Mutating a nanobody against TsaE

The target is TsaE from Eubacteriales, a protein involved in making the tRNA modification threonylcarbamoyladenosine.

Target sequence: MREVLKTLDDTRRAAERIAKKINIGDIILLKGEMGSGKTTITKTIVKALGSDAYVTSPTFAIMNVYKAPEMAIYHFDLYRLTKSMDLDTLGLDDYLYDSGAVSLIEWPEAIENEFKDAKKISLIKDGESRILETNFDF

Starting nanobody (VHH) sequence: EVQLVESGGGVVQPGGSLRLSCAASGFTISSQPMYWYRQAAGIERELIATIKKDGGTYYVDSVKGRFTISRDNSENTMYLQMNSLRAEDTGLYYCARNSLEPGGGLYWGQGTLVTVSS

Modelled complex:
């Protein structure tokens, strides 16, 4: 699915629709270049899932945890990892098999080939707008 | 209450060895992945080694073949065996685990200082 996001309200509305398609246990890969709005859409998805947490990029941590009424939300940012790192390096498989959680993974390129069935969200800069692309309907 | 206490740091010459310990309390050390991080002066902390729940291990390229992460579940203690130490290994070494509390990031110990100098 493909949608143009021109304003922050467009992003908020898209994230709310995306959140309705997220099932507990889902792994969601968030792709896009630096400054494309990955953390902004992450914040909005987390809020739409019912969490009031303050969402930040997990700079030193591999993962932050947010609580929503029906699930834990694991937020990963893999930007600082070297090319030689993967799931085994980070022990991510120990978290990603938690059927009580939803995983949001920013910068997933090192590990994405292991998650062919994961939901994918890509943000592409288009001037001052963003193009939102997904492998699922929302 | 979760606590992590690092020990075993010290001053060593290049080519020397040290064994660091991380004593864990408030949780079972084998219940989740555990990590070693290091911090050189003026640099952000960096991940150097991981031990997974099943005992699988990982190392960054700069320490691979020289460092060995392990744990003793009966002592609830994780170790880092550091061999063939180099000046670039100088820094403050932290053991860590992910927090499973909302907004938590990582739990850290206080760190143990390793100085490699001639």
């Amino acid at each position: 699915m493909r949608e143009v996001l021109k304003t922050l309200d467009d992003t908020r509305r898209a994230a709310e629709r995306i959140a309705k398609k997220i099932n507990i246990g889902d792994i969601i890969l968030l792709k896009g270049e630096m400054g494309s709005g990955k953390t902004t859409i992450t914040k909005t998805i987390v809020k739409a899932l019912g969490s009031d947490a303050y969402v930040t990029s997990p700079t030193f941590a591999i993962m932050n945890v947010y609580k929503a009424p029906e699930m834990a939300i694991y937020h990963f940012d893999l930007y600082r990892l070297t090319k030689s790192m993967d799931l085994d390096t980070l022990g991510l498989d120990d978290y990603l098999y938690d059927s009580g959680a939803v995983s949001l993974i920013e910068w997933p390129e090192a590990i994405e080939n292991e998650f062919k069935d994961a939901k994918k969200i890509s943000l592409i800069k288009d001037g001052e707008s963003r193009i939102l692309e997904t492998n699922f309907d929302f | 209450e979760v606590q992590l206490v690092e020990s075993g740091g010290g001053v060593v010459q290049p080519g020397g060895s040290l064994r660091l310990s991380c004593a864990a309390s408030g949780f079972t050390i084998s219940s989740q992945p555990m990590y070693w991080y290091r911090q050189a002066a003026g640099i952000e902390r960096e991940l150097i080694a991981t031990i997974k729940k099943d005992g699988g291990t990982y190392y960054v390229d700069s320490v691979k073949g020289r460092f060995t992460i392990s744990r003793d579940n009966s002592e609830n203690t994780m170790y880092l065996q550091m061999n063939s130490l180099r000046a670039e290994d100088t820094g403050l070494y932290y053991c860590a685990r992910n927090s499973l509390e909302p907004g938590g990031g990582l739990y850290w110990g206080q760190g143990t200082l390793v100085t490699v100098s001639s």

The site on the target combines a largely helical, acid-rich stretch from D88 to Y95, a strand from M63 to Y66, and the loop residues Y54, T56 and A61. Numbering runs sequentially along each chain and follows no antibody scheme. All structures and binding outcomes here are computed predictions, not measurements. Each design mutates the parent sequence, meaning the best binder up to that point.

1. Problem: What happens when Y58H replaces a CDR2 tyrosine with the smaller histidine? Solution: Predicted affinity is about unchanged. The starting binder has no reliable placement on the target, whereas here its H58 rests against target D88 and T89 and hydrogen bonds to the D88 backbone. These contacts bring no clear advantage, so the mutation is not kept.

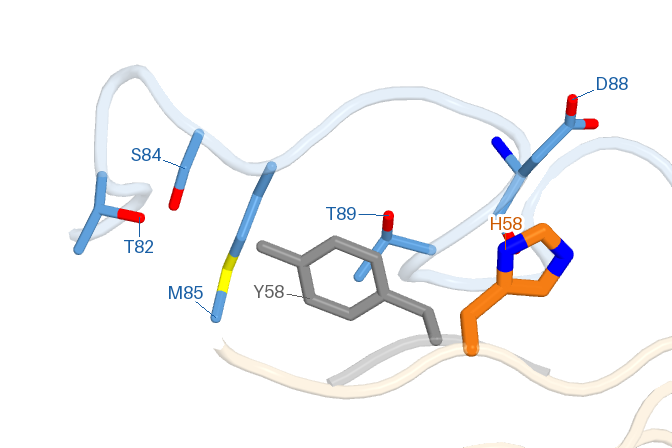
Y58H is shown near target D88 and T89, with the old side chain in gray, the new one in orange and target residues in blue. Here and below, any dashes link polar atoms that lie close in one sampled model; a bond that most other predictions lack is treated as absent in the text.

2. Problem: How does K53H, exchanging a CDR2 lysine for histidine, affect the binder? Solution: Predicted affinity falls. Giving up a positive charge might be costly near an acidic site, but neither version docks convincingly, so there are no contacts to support that idea.

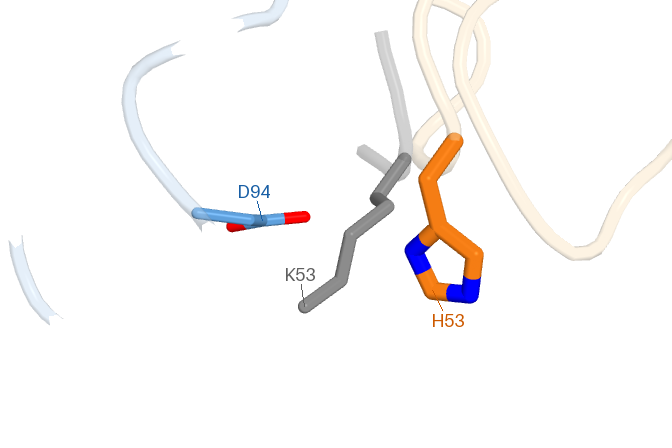
K53H is shown with target D94.

3. Problem: L100D puts aspartate in place of a CDR3 leucine. What follows? Solution: The result is a fall in predicted affinity. A hydrophobic side chain becomes a charged one that is harder to bury, which is only a possible cause, since the binder's position remains uncertain.

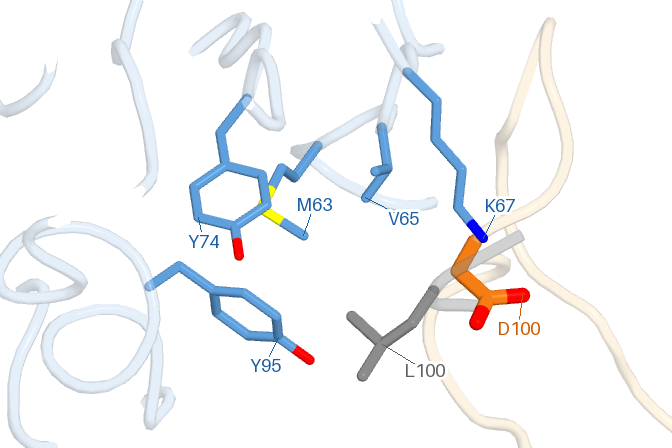
L100D appears with target M63, V65 and Y95.

4. Problem: What does adding a methyl group to CDR3 through G105A do? Solution: Predicted affinity falls. Glycine allows backbone shapes that alanine disfavors, and the loop may need one, although no dependable complex is available before or after.

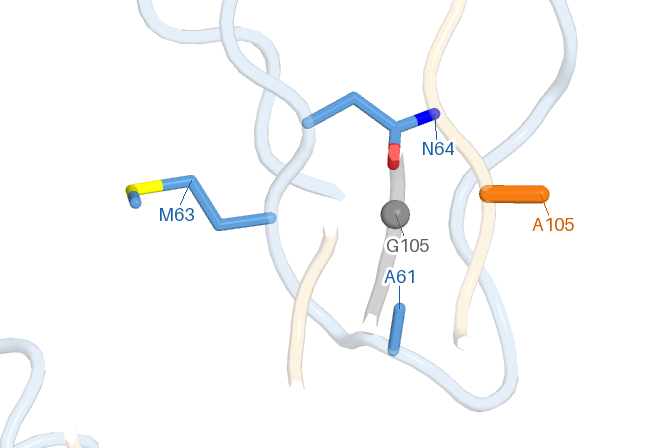
G105A is shown with target A61, M63 and N64.

5. Problem: S99F trades a small CDR3 serine for phenylalanine. How does the design fare? Solution: Predicted affinity stays roughly level. The binder lacks a well-defined placement with either residue, and the mutation is left behind.

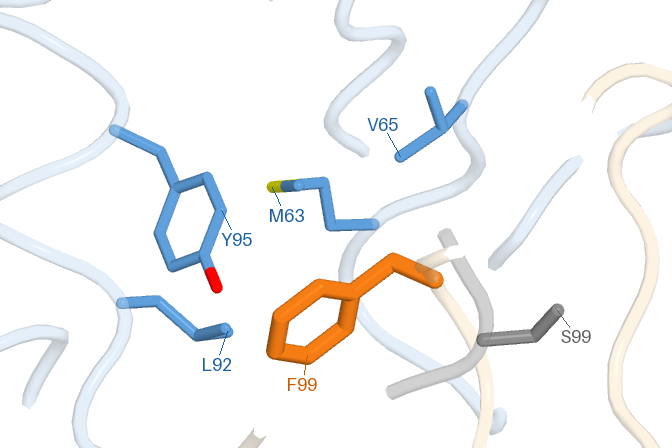
S99F appears with target M63, V65, L92 and Y95.

6. Problem: P33E/K52M adds an acid to CDR1 and removes a positive charge from CDR2. What is the effect? Solution: Predicted affinity falls. Both mutations make the binder more negative, which may suit an acidic site poorly, but their effects cannot be separated and no trustworthy contacts emerge. The starting binder is still the parent sequence.

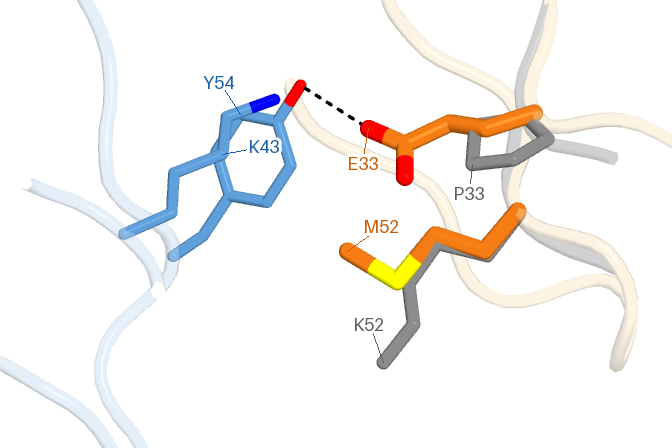
P33E/K52M is shown with target K43 and Y54, with the old binder laid onto the new pose.

7. Problem: What comes of Y58H/S99T, pairing histidine in CDR2 with threonine in CDR3? Solution: Predicted affinity rises sharply, and this becomes the parent sequence. The previously unsettled binder takes a defined position, with its H58 against target T89, while its T99 makes no lasting target contact. Because Y58H alone changes little, S99T makes the difference in this background, perhaps because its branched side chain steadies CDR3. Whether it would help without H58 is untested.

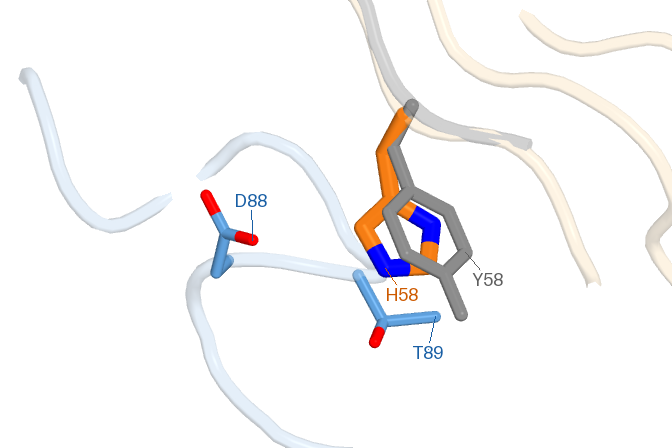
Y58H is shown with target D88 and T89, with the old binder laid onto the new pose.

8. Problem: H58F swaps the polar ring in CDR2 for a nonpolar one. Which way does the prediction move? Solution: Predicted affinity falls. Binder F58 still lies against target T89, but binder P33 loses its packing with target L92 and Y95, and binder K53 loses its own with Y95. The larger ring may shift the binder enough to loosen these other contacts.

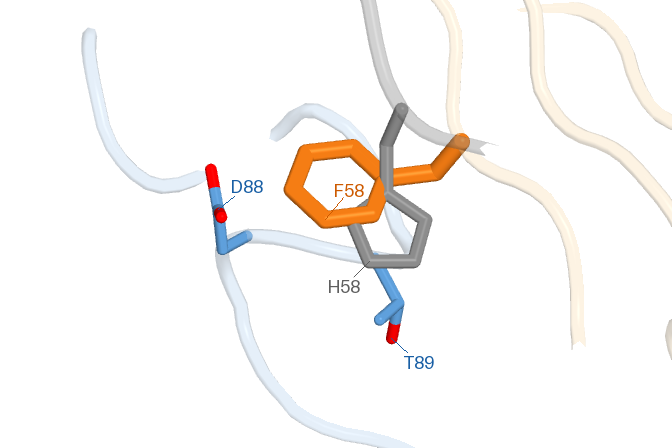
H58F appears beside target D88 and T89.

9. Problem: How does the binder respond to P33N, which turns the CDR1 proline into asparagine? Solution: Predicted affinity falls steeply. Binder P33 nestles against target G91, L92 and Y95, whereas the asparagine design cannot be placed reliably. A compact, rigid, nonpolar ring probably fits this patch better than a polar amide.

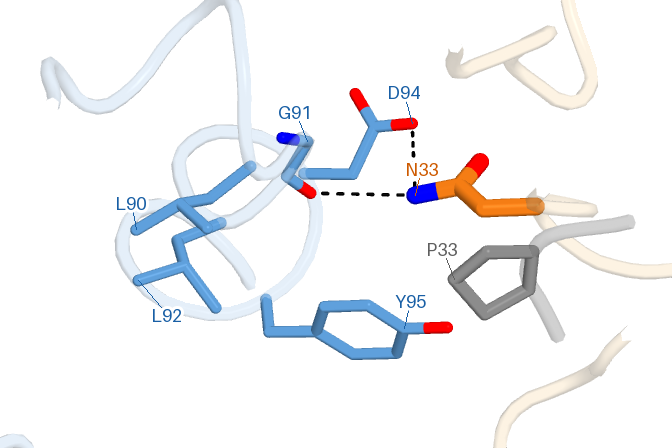
P33N is shown with target G91, L92 and Y95.

10. Problem: T50N replaces a CDR2 threonine with another polar residue, asparagine. What happens? Solution: Predicted affinity falls. Binder T50 hydrogen bonds to the backbone of target T89, and with N50 the docking becomes uncertain. A backbone partner has little freedom to adjust, so the amide may be unable to reproduce the bond's geometry.

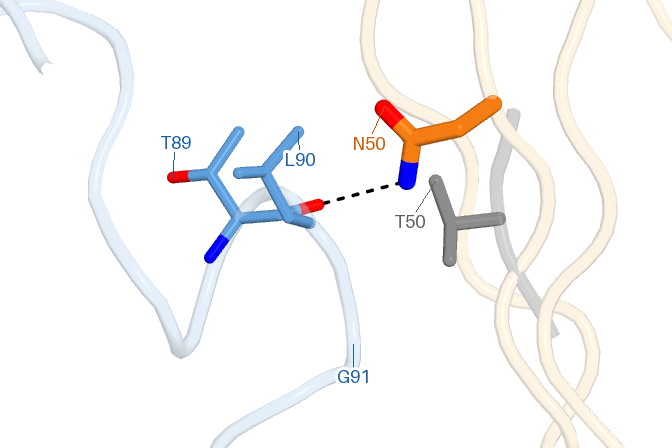
T50N appears with target T89, L90 and G91.

11. Problem: What is the result of Y35F, which removes a hydroxyl from CDR1? Solution: There is a large fall in predicted affinity. Binder Y35 both leans on target L90 and hydrogen bonds to its backbone. Phenylalanine keeps the ring, yet the binder loses its defined placement, suggesting that the hydroxyl is an important anchor.

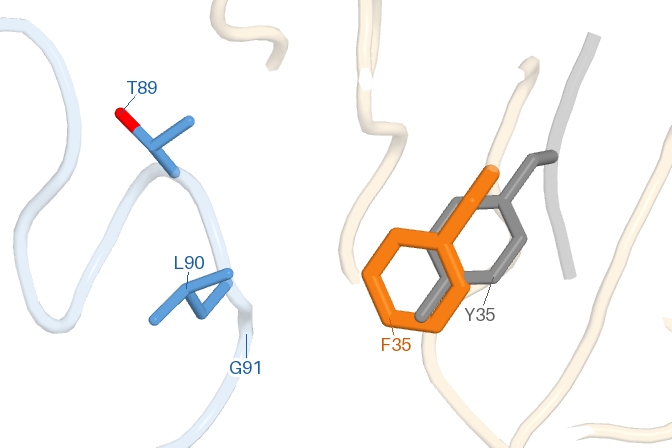
Y35F is shown with target T89, L90 and G91.

12. Problem: L106M exchanges a CDR3 leucine for the more flexible methionine. How does it compare? Solution: Predicted affinity rises, and M106 joins the parent sequence. Neither residue touches the target consistently. Elsewhere, binder K52 gains packing with target D88 and binder P102 with target Y54, while binder P33 loses contact with target L92. The benefit therefore seems indirect, possibly through a change in how CDR3 sits.

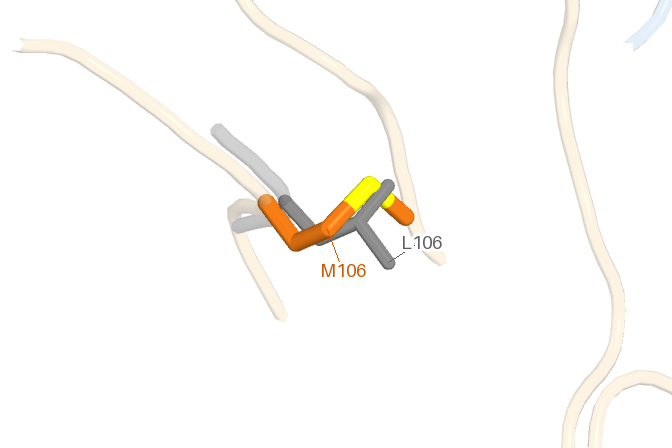
L106M is shown with no target residue close enough to be drawn.

13. Problem: What does T50Q, placing the longer glutamine in CDR2, do? Solution: Predicted affinity falls sharply. The parent sequence has a hydrogen bond from T50 to the backbone of target T89, while this design has no convincing bound arrangement. Both amides fare worse than threonine, which suggests that the position calls for a short hydroxyl-bearing side chain.

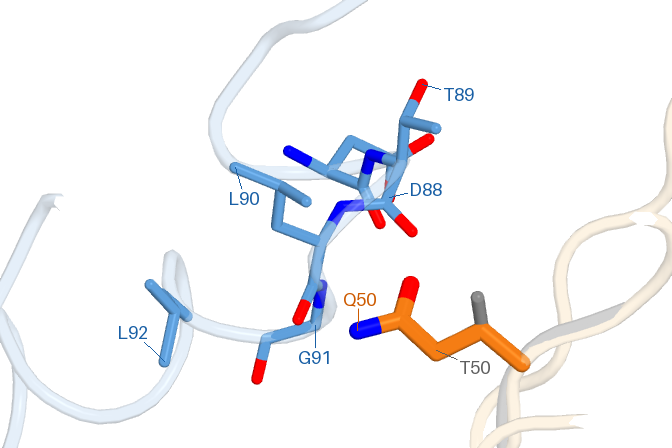
T50Q is shown with target D88 through L92, with the variant laid onto the earlier design's pose.

14. Problem: D54S changes a CDR2 aspartate to serine. What is the outcome? Solution: Predicted affinity rises, and the mutation is carried forward. Binder D54 makes a backbone hydrogen bond to target D94, but also presses against it, bringing like charges together. S54 keeps the backbone bond and adds a side-chain hydrogen bond to D94. The gain probably comes from replacing repulsion with a favorable polar contact.

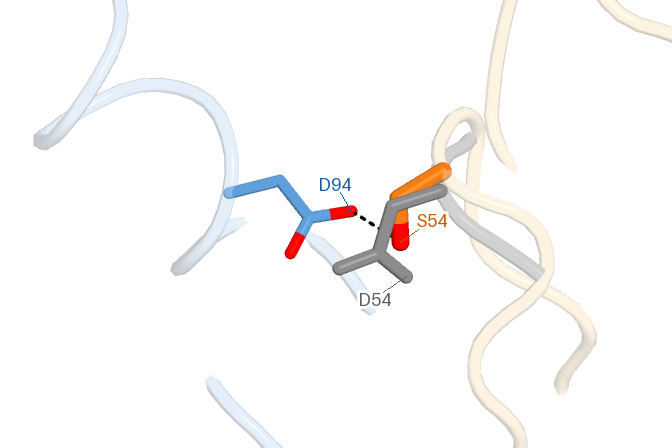
D54S appears beside target D94.

15. Problem: How does H58K/L100P, with lysine in CDR2 and proline in CDR3, fare? Solution: Predicted affinity falls a long way. Binder H58 by now hydrogen bonds to target D88 and T89, and K58 exchanges those bonds for a salt bridge to D88 while touching both residues. Binder P100 retains the leucine's packing and backbone hydrogen bond with target V65, but no longer reaches target M63 or Y95. Lost hydrophobic contact is a plausible cause, though either mutation could be responsible.

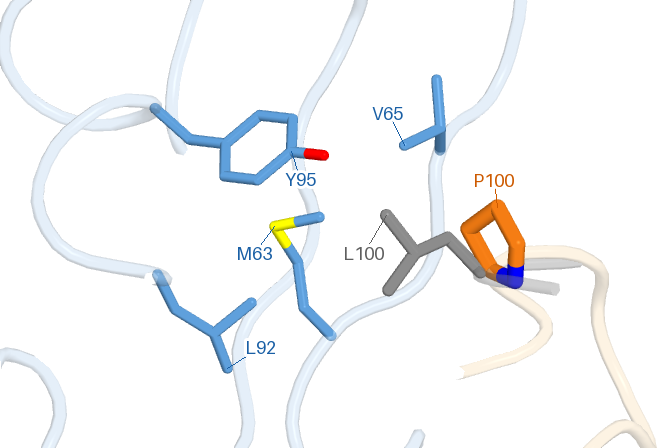
L100P is shown with target M63, V65, L92 and Y95.

16. Problem: H58F/M106L puts phenylalanine in CDR2 and leucine in CDR3. What follows? Solution: Predicted affinity falls. Binder F58 stays against target T89 but cannot make histidine's hydrogen bonds to D88 and T89, and binder K53 loses its packing with target Y95. Binder position 106 has no persistent target contact either way. Designs 8 and 12 suggest that both mutations contribute.

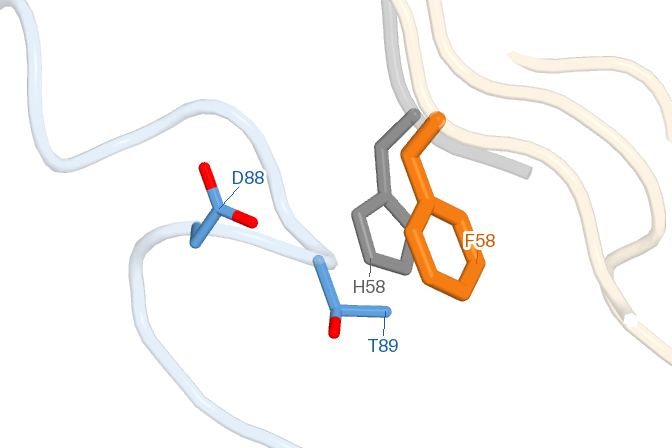
H58F is shown with target D88 and T89.

17. Problem: What happens with Y35M/N98A, which brings methionine into CDR1 and alanine into CDR3? Solution: Predicted affinity falls steeply. Binder M35 only grazes target L90 and lacks tyrosine's bond to its backbone, while binder A98 gives up asparagine's hydrogen bond to the backbone of target A61. Packing also disappears between binder L100 and target Y95, and between binder P102 and target N64. Design 11 makes the loss of Y35 a likely contributor, but the cost of N98A alone is unknown.

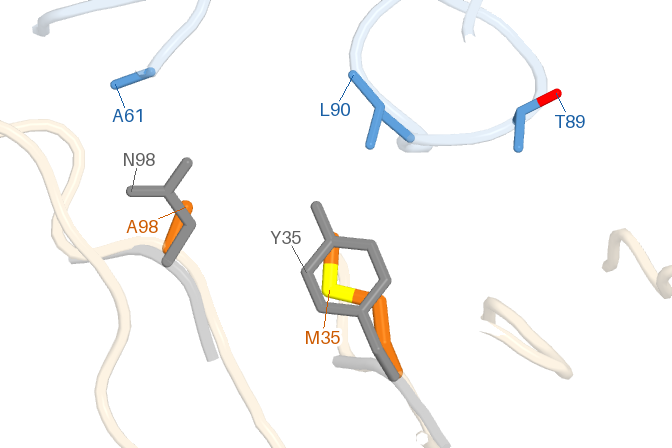
Y35M/N98A appears with target A61, T89 and L90.

The best overall is design 14, which carries D54S/Y58H/S99T/L106M. Its predicted affinity is far above that of the starting binder, and its modelled interface is moderately confident.

Final sequence: EVQLVESGGGVVQPGGSLRLSCAASGFTISSQPMYWYRQAAGIERELIATIKKSGGTHYVDSVKGRFTISRDNSENTMYLQMNSLRAEDTGLYYCARNTLEPGGGMYWGQGTLVTVSS

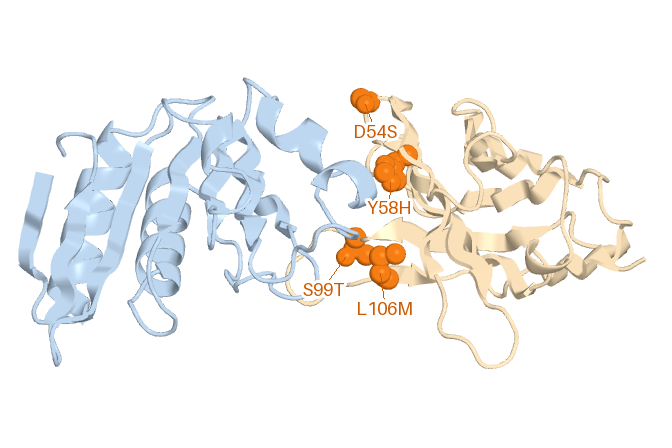
The whole final complex is shown with the target in pale blue, the binder in pale orange and the side chains that differ from the start as orange spheres.

The predictions favor a binder that meets target D88 to L90 with precisely placed hydrogen bonds. That means tyrosine at binder position 35 and threonine at 50 to reach the target backbone, and histidine at 58 to engage target D88 and T89, with binder framework residue L47 also resting on T89. The target's acids are best met by positive or neutral polar partners: binder K52 forms salt bridges with target D88 and D93, and binder S54 hydrogen bonds to target D94.

Nonpolar contacts carry much of the rest. Binder P33 fits against target G91 and Y95, binder K53 also lies on Y95, and binder L100 spans target M63, V65 and Y95 while pairing with the strand's backbone. Binder P102 meets target Y54, N64 and Y66, and binder N98 bonds to the backbone of target A61, although neither is tested alone. Within CDR3, the predictions also favor T99 and M106, apparently for indirect reasons.

The changes to avoid in the binder, according to the predictions, are an acid at 54, an amide at 50, phenylalanine at 58, loss of the hydroxyl at 35, a polar replacement for P33 and, less certainly, giving up the leucine at 100.